Engineer: The target is an acylphosphatase from an unclassified Candidatus Riflebacteria bacterium, possibly one domain of the full protein. Its sequence is MAENELIRIRLLVRGRVQGVGFRRFVWRVAQSLPIGGWVKNQPEGSVEIEACGAIGHIGHFISDVRAGSFLSRVDEIEELRREKLNQMPDAVFEIR

The starting design, a 93-residue minibinder, is SKAEKAYAKKVKKKIQALKDEVRKEFHKLKADKSLTEAQFVKKIKKYAIPAFNRAYKALKKPVAASGNKEAQLSLRQLKRNFKDFLAEVKPID

Predicted structure:
Amino acid sequence: MAENELIRIRLLVRGRVQGVGFRRFVWRVAQSLPIGGWVKNQPEGSVEIEACGAIGHIGHFISDVRAGSFLSRVDEIEELRREKLNQMPDAVFEIR
Amino acid sequence: SKAEKAYAKKVKKKIQALKDEVRKEFHKLKADKSLTEAQFVKKIKKYAIPAFNRAYKALKKPVAASGNKEAQLSLRQLKRNFKDFLAEVKPID
Repeated sequence: MAENELIRIRLLVRGRVQGVGFRRFVWRVAQSLPIGGWVKNQPEGSVEIEACGAIGHIGHFISDVRAGSFLSRVDEIEELRREKLNQMPDAVFEIR
Repeated sequence: SKAEKAYAKKVKKKIQALKDEVRKEFHKLKADKSLTEAQFVKKIKKYAIPAFNRAYKALKKPVAASGNKEAQLSLRQLKRNFKDFLAEVKPID
């Protein structure tokens, strides 16, 4: 039941995550899962992610993101906010 | 358990060391203004593939024998992410 619950989560990823193909890597991870949202570089060097999907799929997504692309180093993933969804939004994941 | 988490952390540290080794060479080659893109790609693959193979070979059997699912996942992620790196490598910022 909890693993099937739909959420929207906002994450901030810190580390060596810009200029290393990380946004494309995140997008590719999302393509392998029924997850919508977006990934965007932030001016201070972090990467911000919004991911929408079932909690189980979000857990898998976060695990893959934490591993990072080969050239990246993920030092921290901070959850900025989380909200419950009653229905899945579009399952489109974008690079912004 | 604490022992399982410590082992998984040790494996992740070894994986990060490999990635750092290749990343340093990547940036060294990127700074060489005499290289074409094709020469850059050839040189980084010639360096990275043997480095990956040595690290992966050293980890594959011990990690499989460990029964540690977190370490096994980390190694699968490494292999997939290295394959993706090889497919897409270019001089990037």

Where does it sit?

Analyst: Its first and third helices lie against the target's loop from G68 to S72. Around that are the target's G19 to G21 loop, helical residues including R24, F25, R28 and D64, and strand residues R16 and R73. Every structure here, and every gain, loss or unchanged result, is a computational estimate rather than a measurement.

Engineer: Characterise the outcome of swapping P to K at binder position 91.

Analyst: Predicted binding improves greatly, and this candidate becomes the working design. P91, at the end of helix 3, has no stable target contact. K91 lies near the target's R24, hardly an attractive pairing, but the binder's I92 gains packing against the target's L71. Removing proline may let the tail settle better.

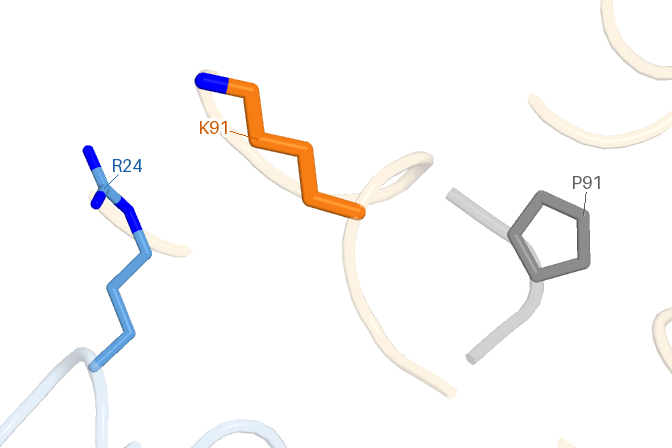
P to K at position 91 near the target's R24, with the old side chain gray, the new one orange and target residues blue. These views use one predicted model apiece and draw its polar contacts as dashes; the text counts only contacts that most of the models share.

Engineer: Does V to L at position 22 weaken the interaction?

Analyst: Yes, the predicted loss is large, so V22 stays. Both residues pack from helix 1 against the target's F70. The binder's N81 gains contact with that ring, but its K19 loses hydrogen bonds to the backbone of target S69 and S72. The longer leucine may displace the loop.

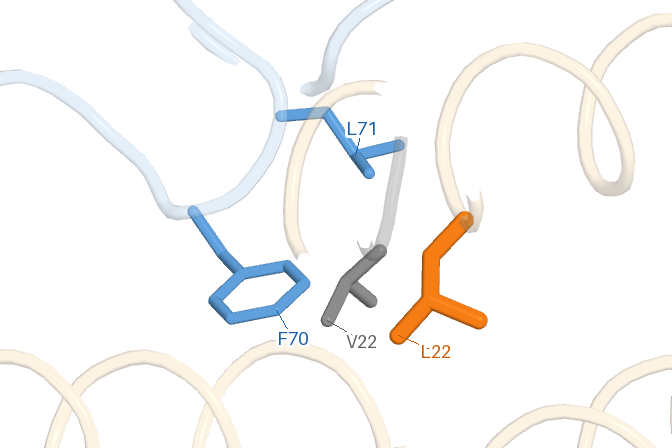
V to L at position 22, with the target's F70 and L71.

Engineer: If the working design acquires D to E at position 93, which way does binding move?

Analyst: Probably nowhere; the prediction stays flat and D93 remains. Either acid, at the very end of the chain, only grazes the target's G19.

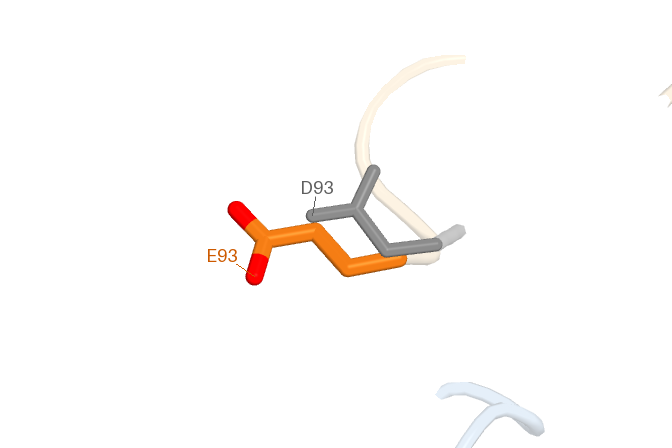
D to E at position 93, with no target residue close enough to draw.

Engineer: What is the outcome of R to H at position 80?

Analyst: Predicted binding is impaired. R80 in helix 3 forms a salt bridge with the target's D64, whereas the shorter, mostly neutral histidine finds no lasting partner. The binder's Q77 also loses its hydrogen bond to D64, and its K19 those to target S69 and S72. Arginine stays.

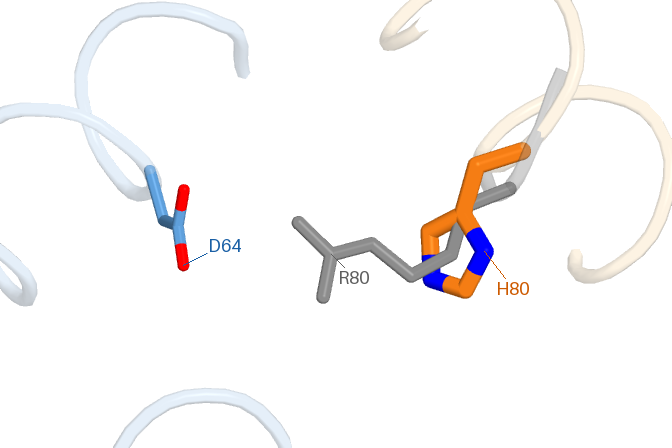
R to H at position 80, with the target's D64.

Engineer: Does L to F at position 18 loosen the complex?

Analyst: Yes, sharply in the prediction, so L18 is kept. Phenylalanine in this helix 1 position still touches the target's F70, but the binder's K19 loses its bonds to target S69 and S72. The added bulk plausibly disturbs the fit next door.

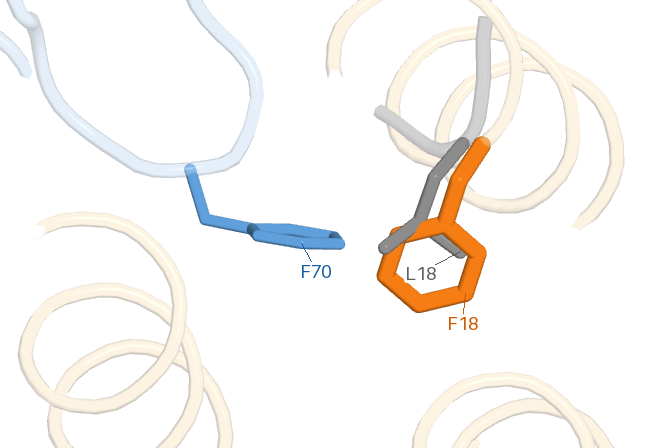
L to F at position 18, with the target's F70.

Engineer: Suppose we swap A to T at position 55. Where does binding go?

Analyst: It is expected to stay about level, and alanine remains. The position is in helix 2, where neither side chain keeps contact with the target.

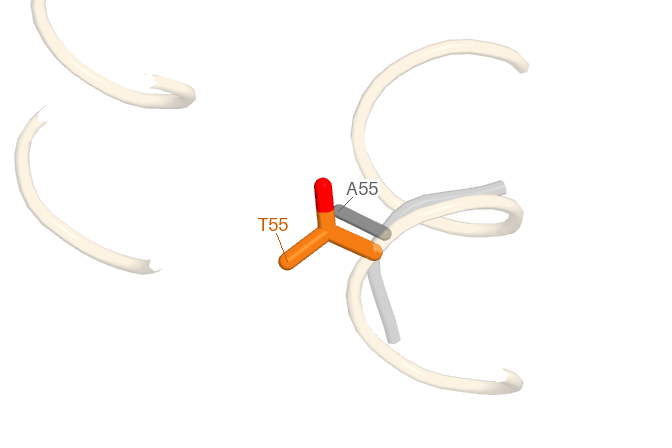
A to T at position 55, with no target residue within drawing range.

Engineer: Characterise D to W at position 84.

Analyst: Predicted binding improves, and W84 joins K91 in the working design. D84 in helix 3 packs against the target's R28 and forms a salt bridge with it. Tryptophan gives up that bridge but spreads over target F25, R28 and V29, while the binder's N81 also gains contact with F25. Covering this largely nonpolar patch seems worth more than the charge pair.

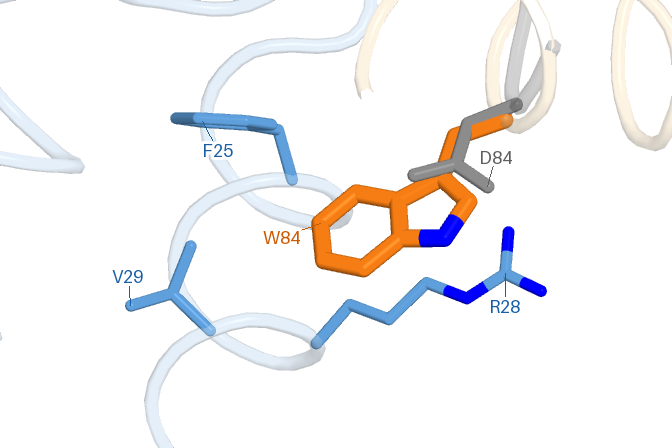
D to W at position 84, with the target's F25, R28 and V29.

Engineer: Does E to Y at position 88 weaken the interaction?

Analyst: Yes, the modelled interaction weakens, so E88 stays. From helix 3, glutamate forms salt bridges with the target's R24 and R28. Tyrosine trades them for packing on target G21 and L71. The binder's I92 loses contact with target V20 and G21, and its Q16 loses a hydrogen bond to target S72. Those arginines appear to need an acidic partner here.

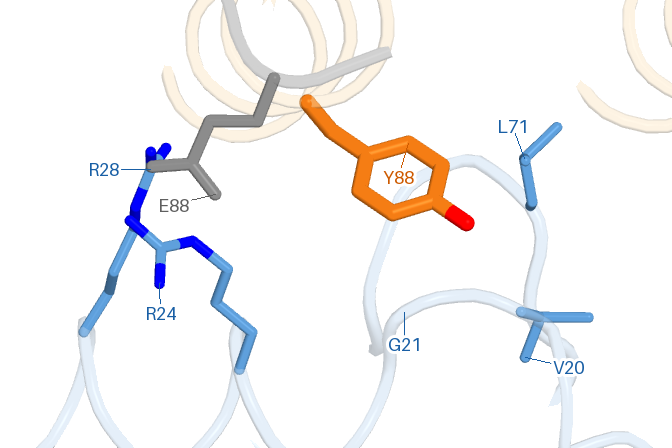
E to Y at position 88, with the target's V20, G21, R24, R28 and L71.

Engineer: With F to I at position 85, which way would binding move?

Analyst: Steeply downward, by prediction, so F85 is retained. Both side chains reach from helix 3 to the target's F70 and L71, but the binder's Q16 and K19 lose their bonds to the backbone of target S72. A smaller, branched residue probably supports the loop less well than a flat ring.

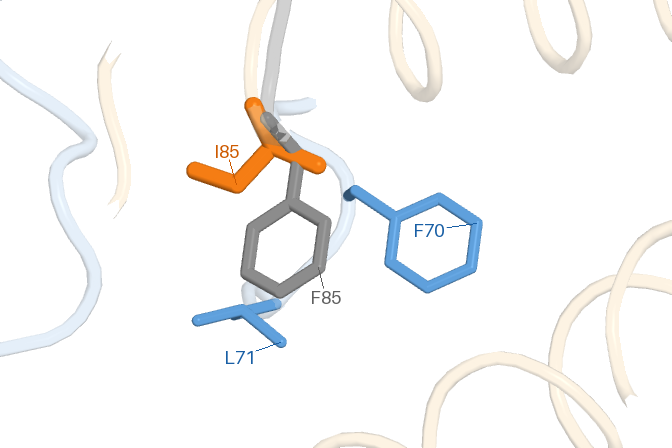
F to I at position 85, with the target's F70 and L71.

Engineer: How does Q to K at position 16 fare?

Analyst: Computed binding is impaired, and Q16 stays. In helix 1, glutamine hydrogen-bonds to the backbone of target S72 and packs against target R73. Lysine holds neither, perhaps repelled by the arginine. The binder's E88 gains packing on target R28, but its K19 loses the bonds to target S69 and S72.

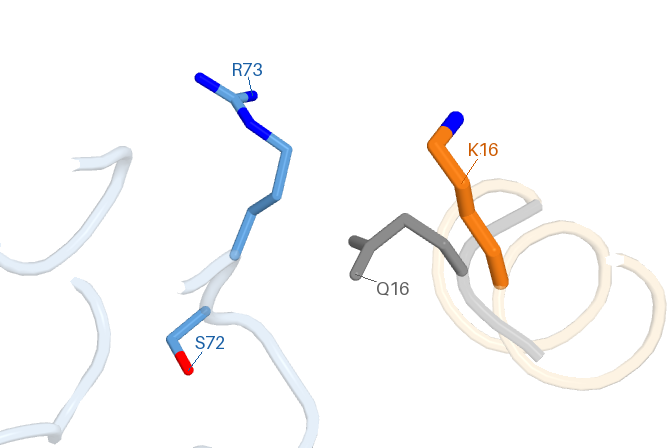
Q to K at position 16, with the target's S72 and R73.

Engineer: Does K to S at position 19 weaken binding?

Analyst: Yes, it is predicted to, so K19 remains. This helix 1 lysine lies along the target's F70 and donates hydrogen bonds to the backbone of target A67, S69 and S72. Serine bonds only to the F70 backbone, presumably too short to span the loop. The binder's Q16 also lets go of target S72, and its I92 of target L71.

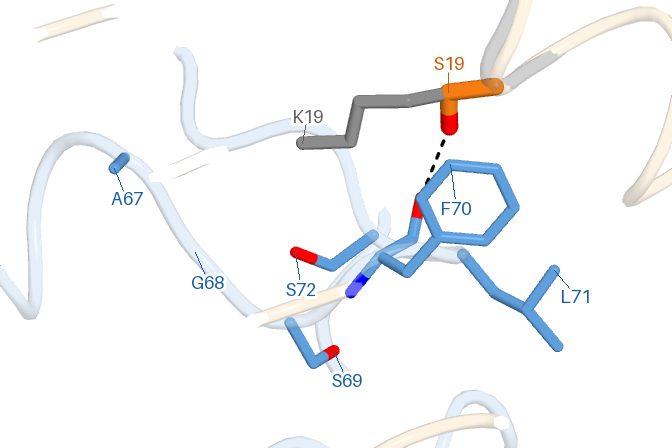
K to S at position 19, with target residues A67 to S72.

Engineer: If the working design takes D to S at position 93, where does binding move?

Analyst: Most likely nowhere; the estimate is level and D93 stays. Aspartate brushes the target's G19 and R23, and serine its G19 and V20. The terminal side chain's charge seems to matter little.

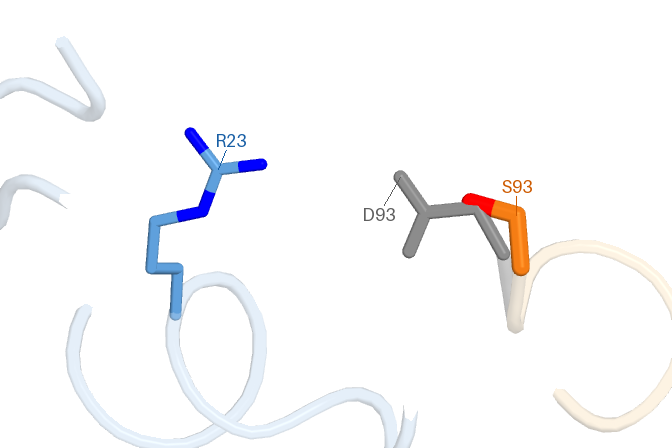
D to S at position 93, with the target's R23.

Engineer: Characterise W to Y at position 84.

Analyst: Predicted binding is impaired, so tryptophan is kept. Tyrosine still packs against the target's F25 and R28 but no longer reaches V29. That suggests the breadth of the ring matters, beyond its being aromatic.

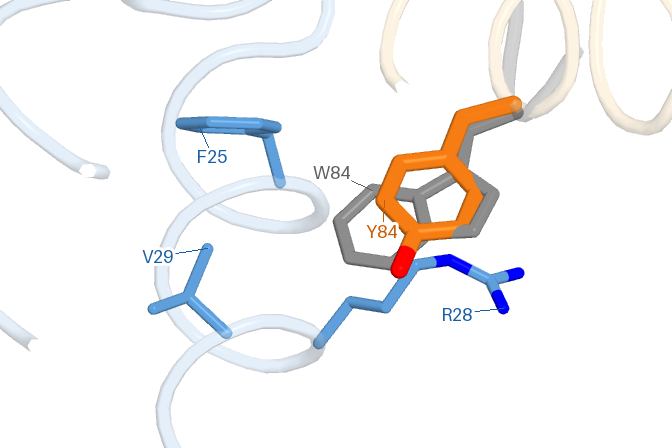
W to Y at position 84, with the target's F25, R28 and V29.

Engineer: Does F to L at position 26 weaken the interaction?

Analyst: Yes, the computed drop is large, and F26 stays. Both residues pack from helix 1 against the target's L71, and the binder's I92 loses contact with target G21. Leucine may fill the space less completely, though the contacts hardly explain so big a loss.

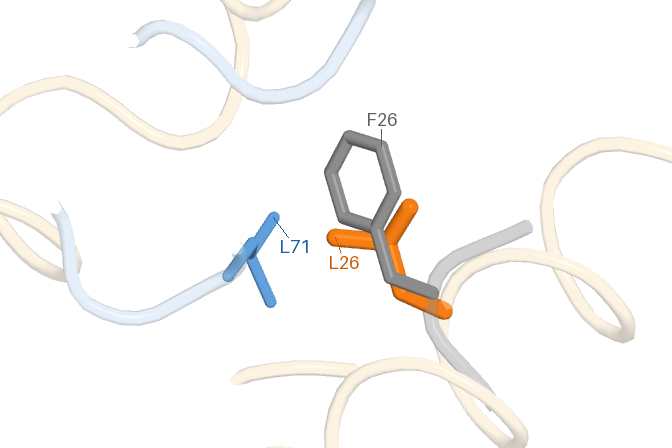
F to L at position 26, with the target's L71.

Engineer: Suppose N becomes L at position 81. Which way does binding go?

Analyst: Far downward, in the model, so N81 remains. This helix 3 asparagine packs against the target's F25 and hydrogen-bonds to the backbone of target G68. Leucine touches target F25, A67, G68 and F70 but cannot make that bond. The binder's Q16 loses its bond to target S72, and its K19 those to S69 and S72. Broader packing apparently cannot replace a polar anchor here.

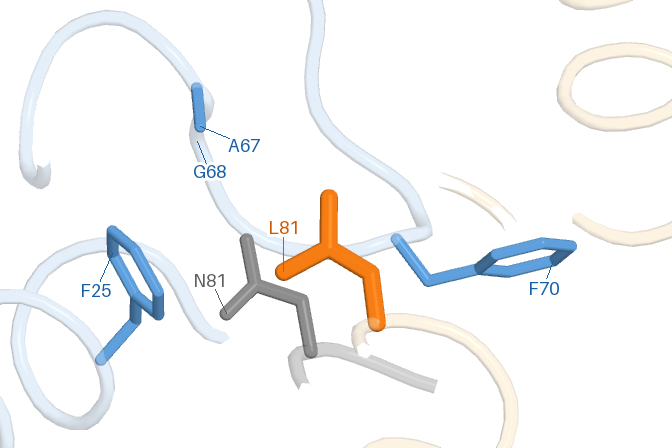
N to L at position 81, with the target's F25, A67, G68 and F70.

Engineer: What comes of H to Y at position 27?

Analyst: Predicted binding is essentially unchanged, and H27 stays. Histidine in helix 1 skims the target's G19 and V20, while tyrosine hydrogen-bonds to the G19 backbone. A bond at the rim may gain little over one to water.

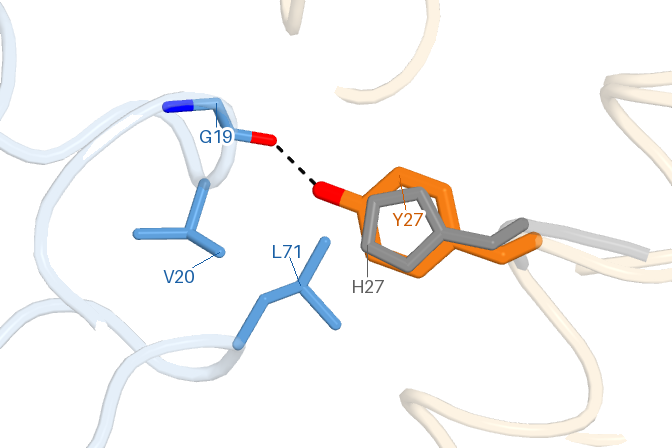
H to Y at position 27, with the target's G19, V20 and L71.

Engineer: Does K to E at position 91 weaken the interaction?

Analyst: No, the modelled interaction is about the same, and K91 is kept. Glutamate removes the like-charge pairing with the target's R24 but makes no persistent contact. Since opposite charges do equally well, the earlier gain probably comes from losing proline.

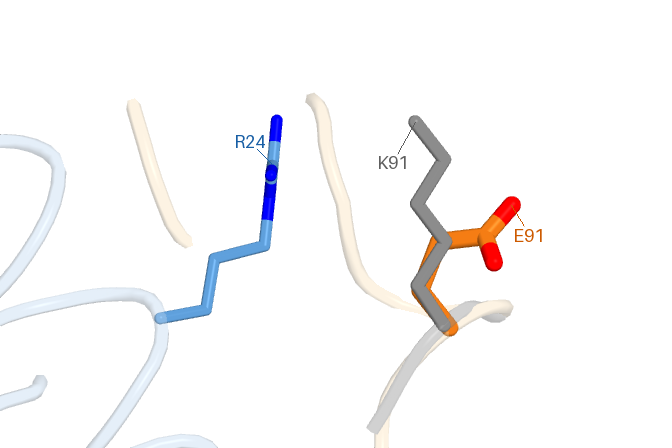
K to E at position 91, with the target's R24.

Engineer: With R to L at position 80, where would binding head?

Analyst: Strongly downward, the prediction says, so R80 stays. Leucine loses the salt bridge to the target's D64 and gains no stable contact. The binder's Q77 loses its hydrogen bonds to target S63, and its Q16 the bond to target S72. As with histidine, the missing charge pair seems to unsettle other contacts.

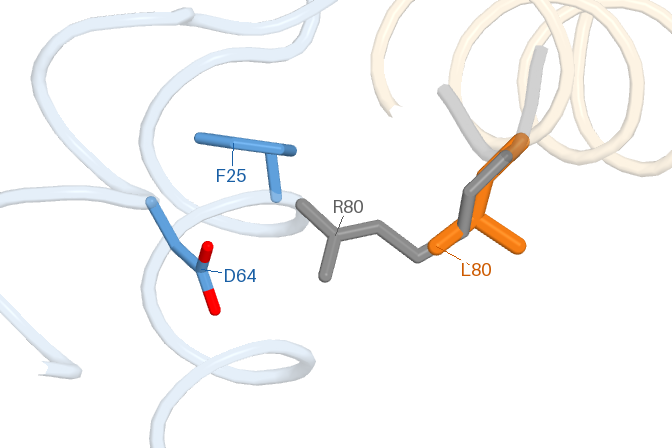
R to L at position 80, with the target's F25 and D64.

Engineer: Which design comes out best overall?

Analyst: The one carrying P to K at position 91 and D to W at position 84. It is predicted to bind far better than the start, with a confidently modelled interface. Its sequence is SKAEKAYAKKVKKKIQALKDEVRKEFHKLKADKSLTEAQFVKKIKKYAIPAFNRAYKALKKPVAASGNKEAQLSLRQLKRNFKWFLAEVKKID

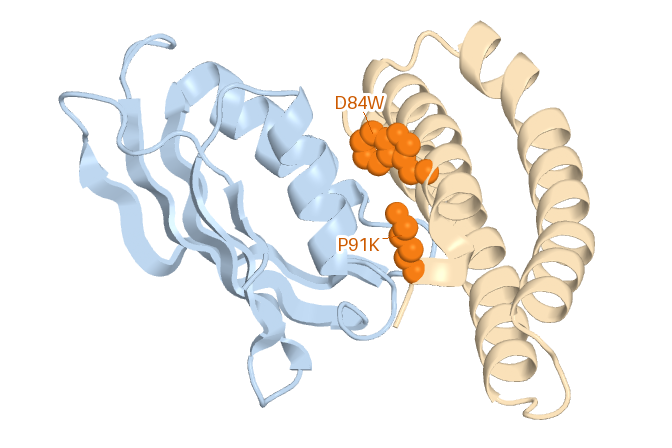
The final complex, with the target pale blue, the binder pale orange and side chains that differ from the start as orange spheres.

Engineer: What does this target want from a binder?

Analyst: The predictions favor a closely fitted nonpolar cradle for the target's F70 and L71, made of binder L18, V22, F26 and F85, with L78 and F82 also in contact though never varied. Going larger at 18 or 22, or smaller at 26 or 85, is costly in these models.

Around that core, they favor binder Q16, K19 and N81 for hydrogen bonds to the target loop's backbone, R80 opposite target D64, and E88 opposite target R24 and R28. Binder position 84 does best with a broad tryptophan over target F25, R28 and V29. Positions 27, 55 and 93 tolerate the swaps tried, and 91 accepts either charge.

The things to avoid, on these predictions, are proline at 91, lysine at 16, a short side chain at 19, and trading the polar anchors at 80, 81 or 88 for nonpolar bulk.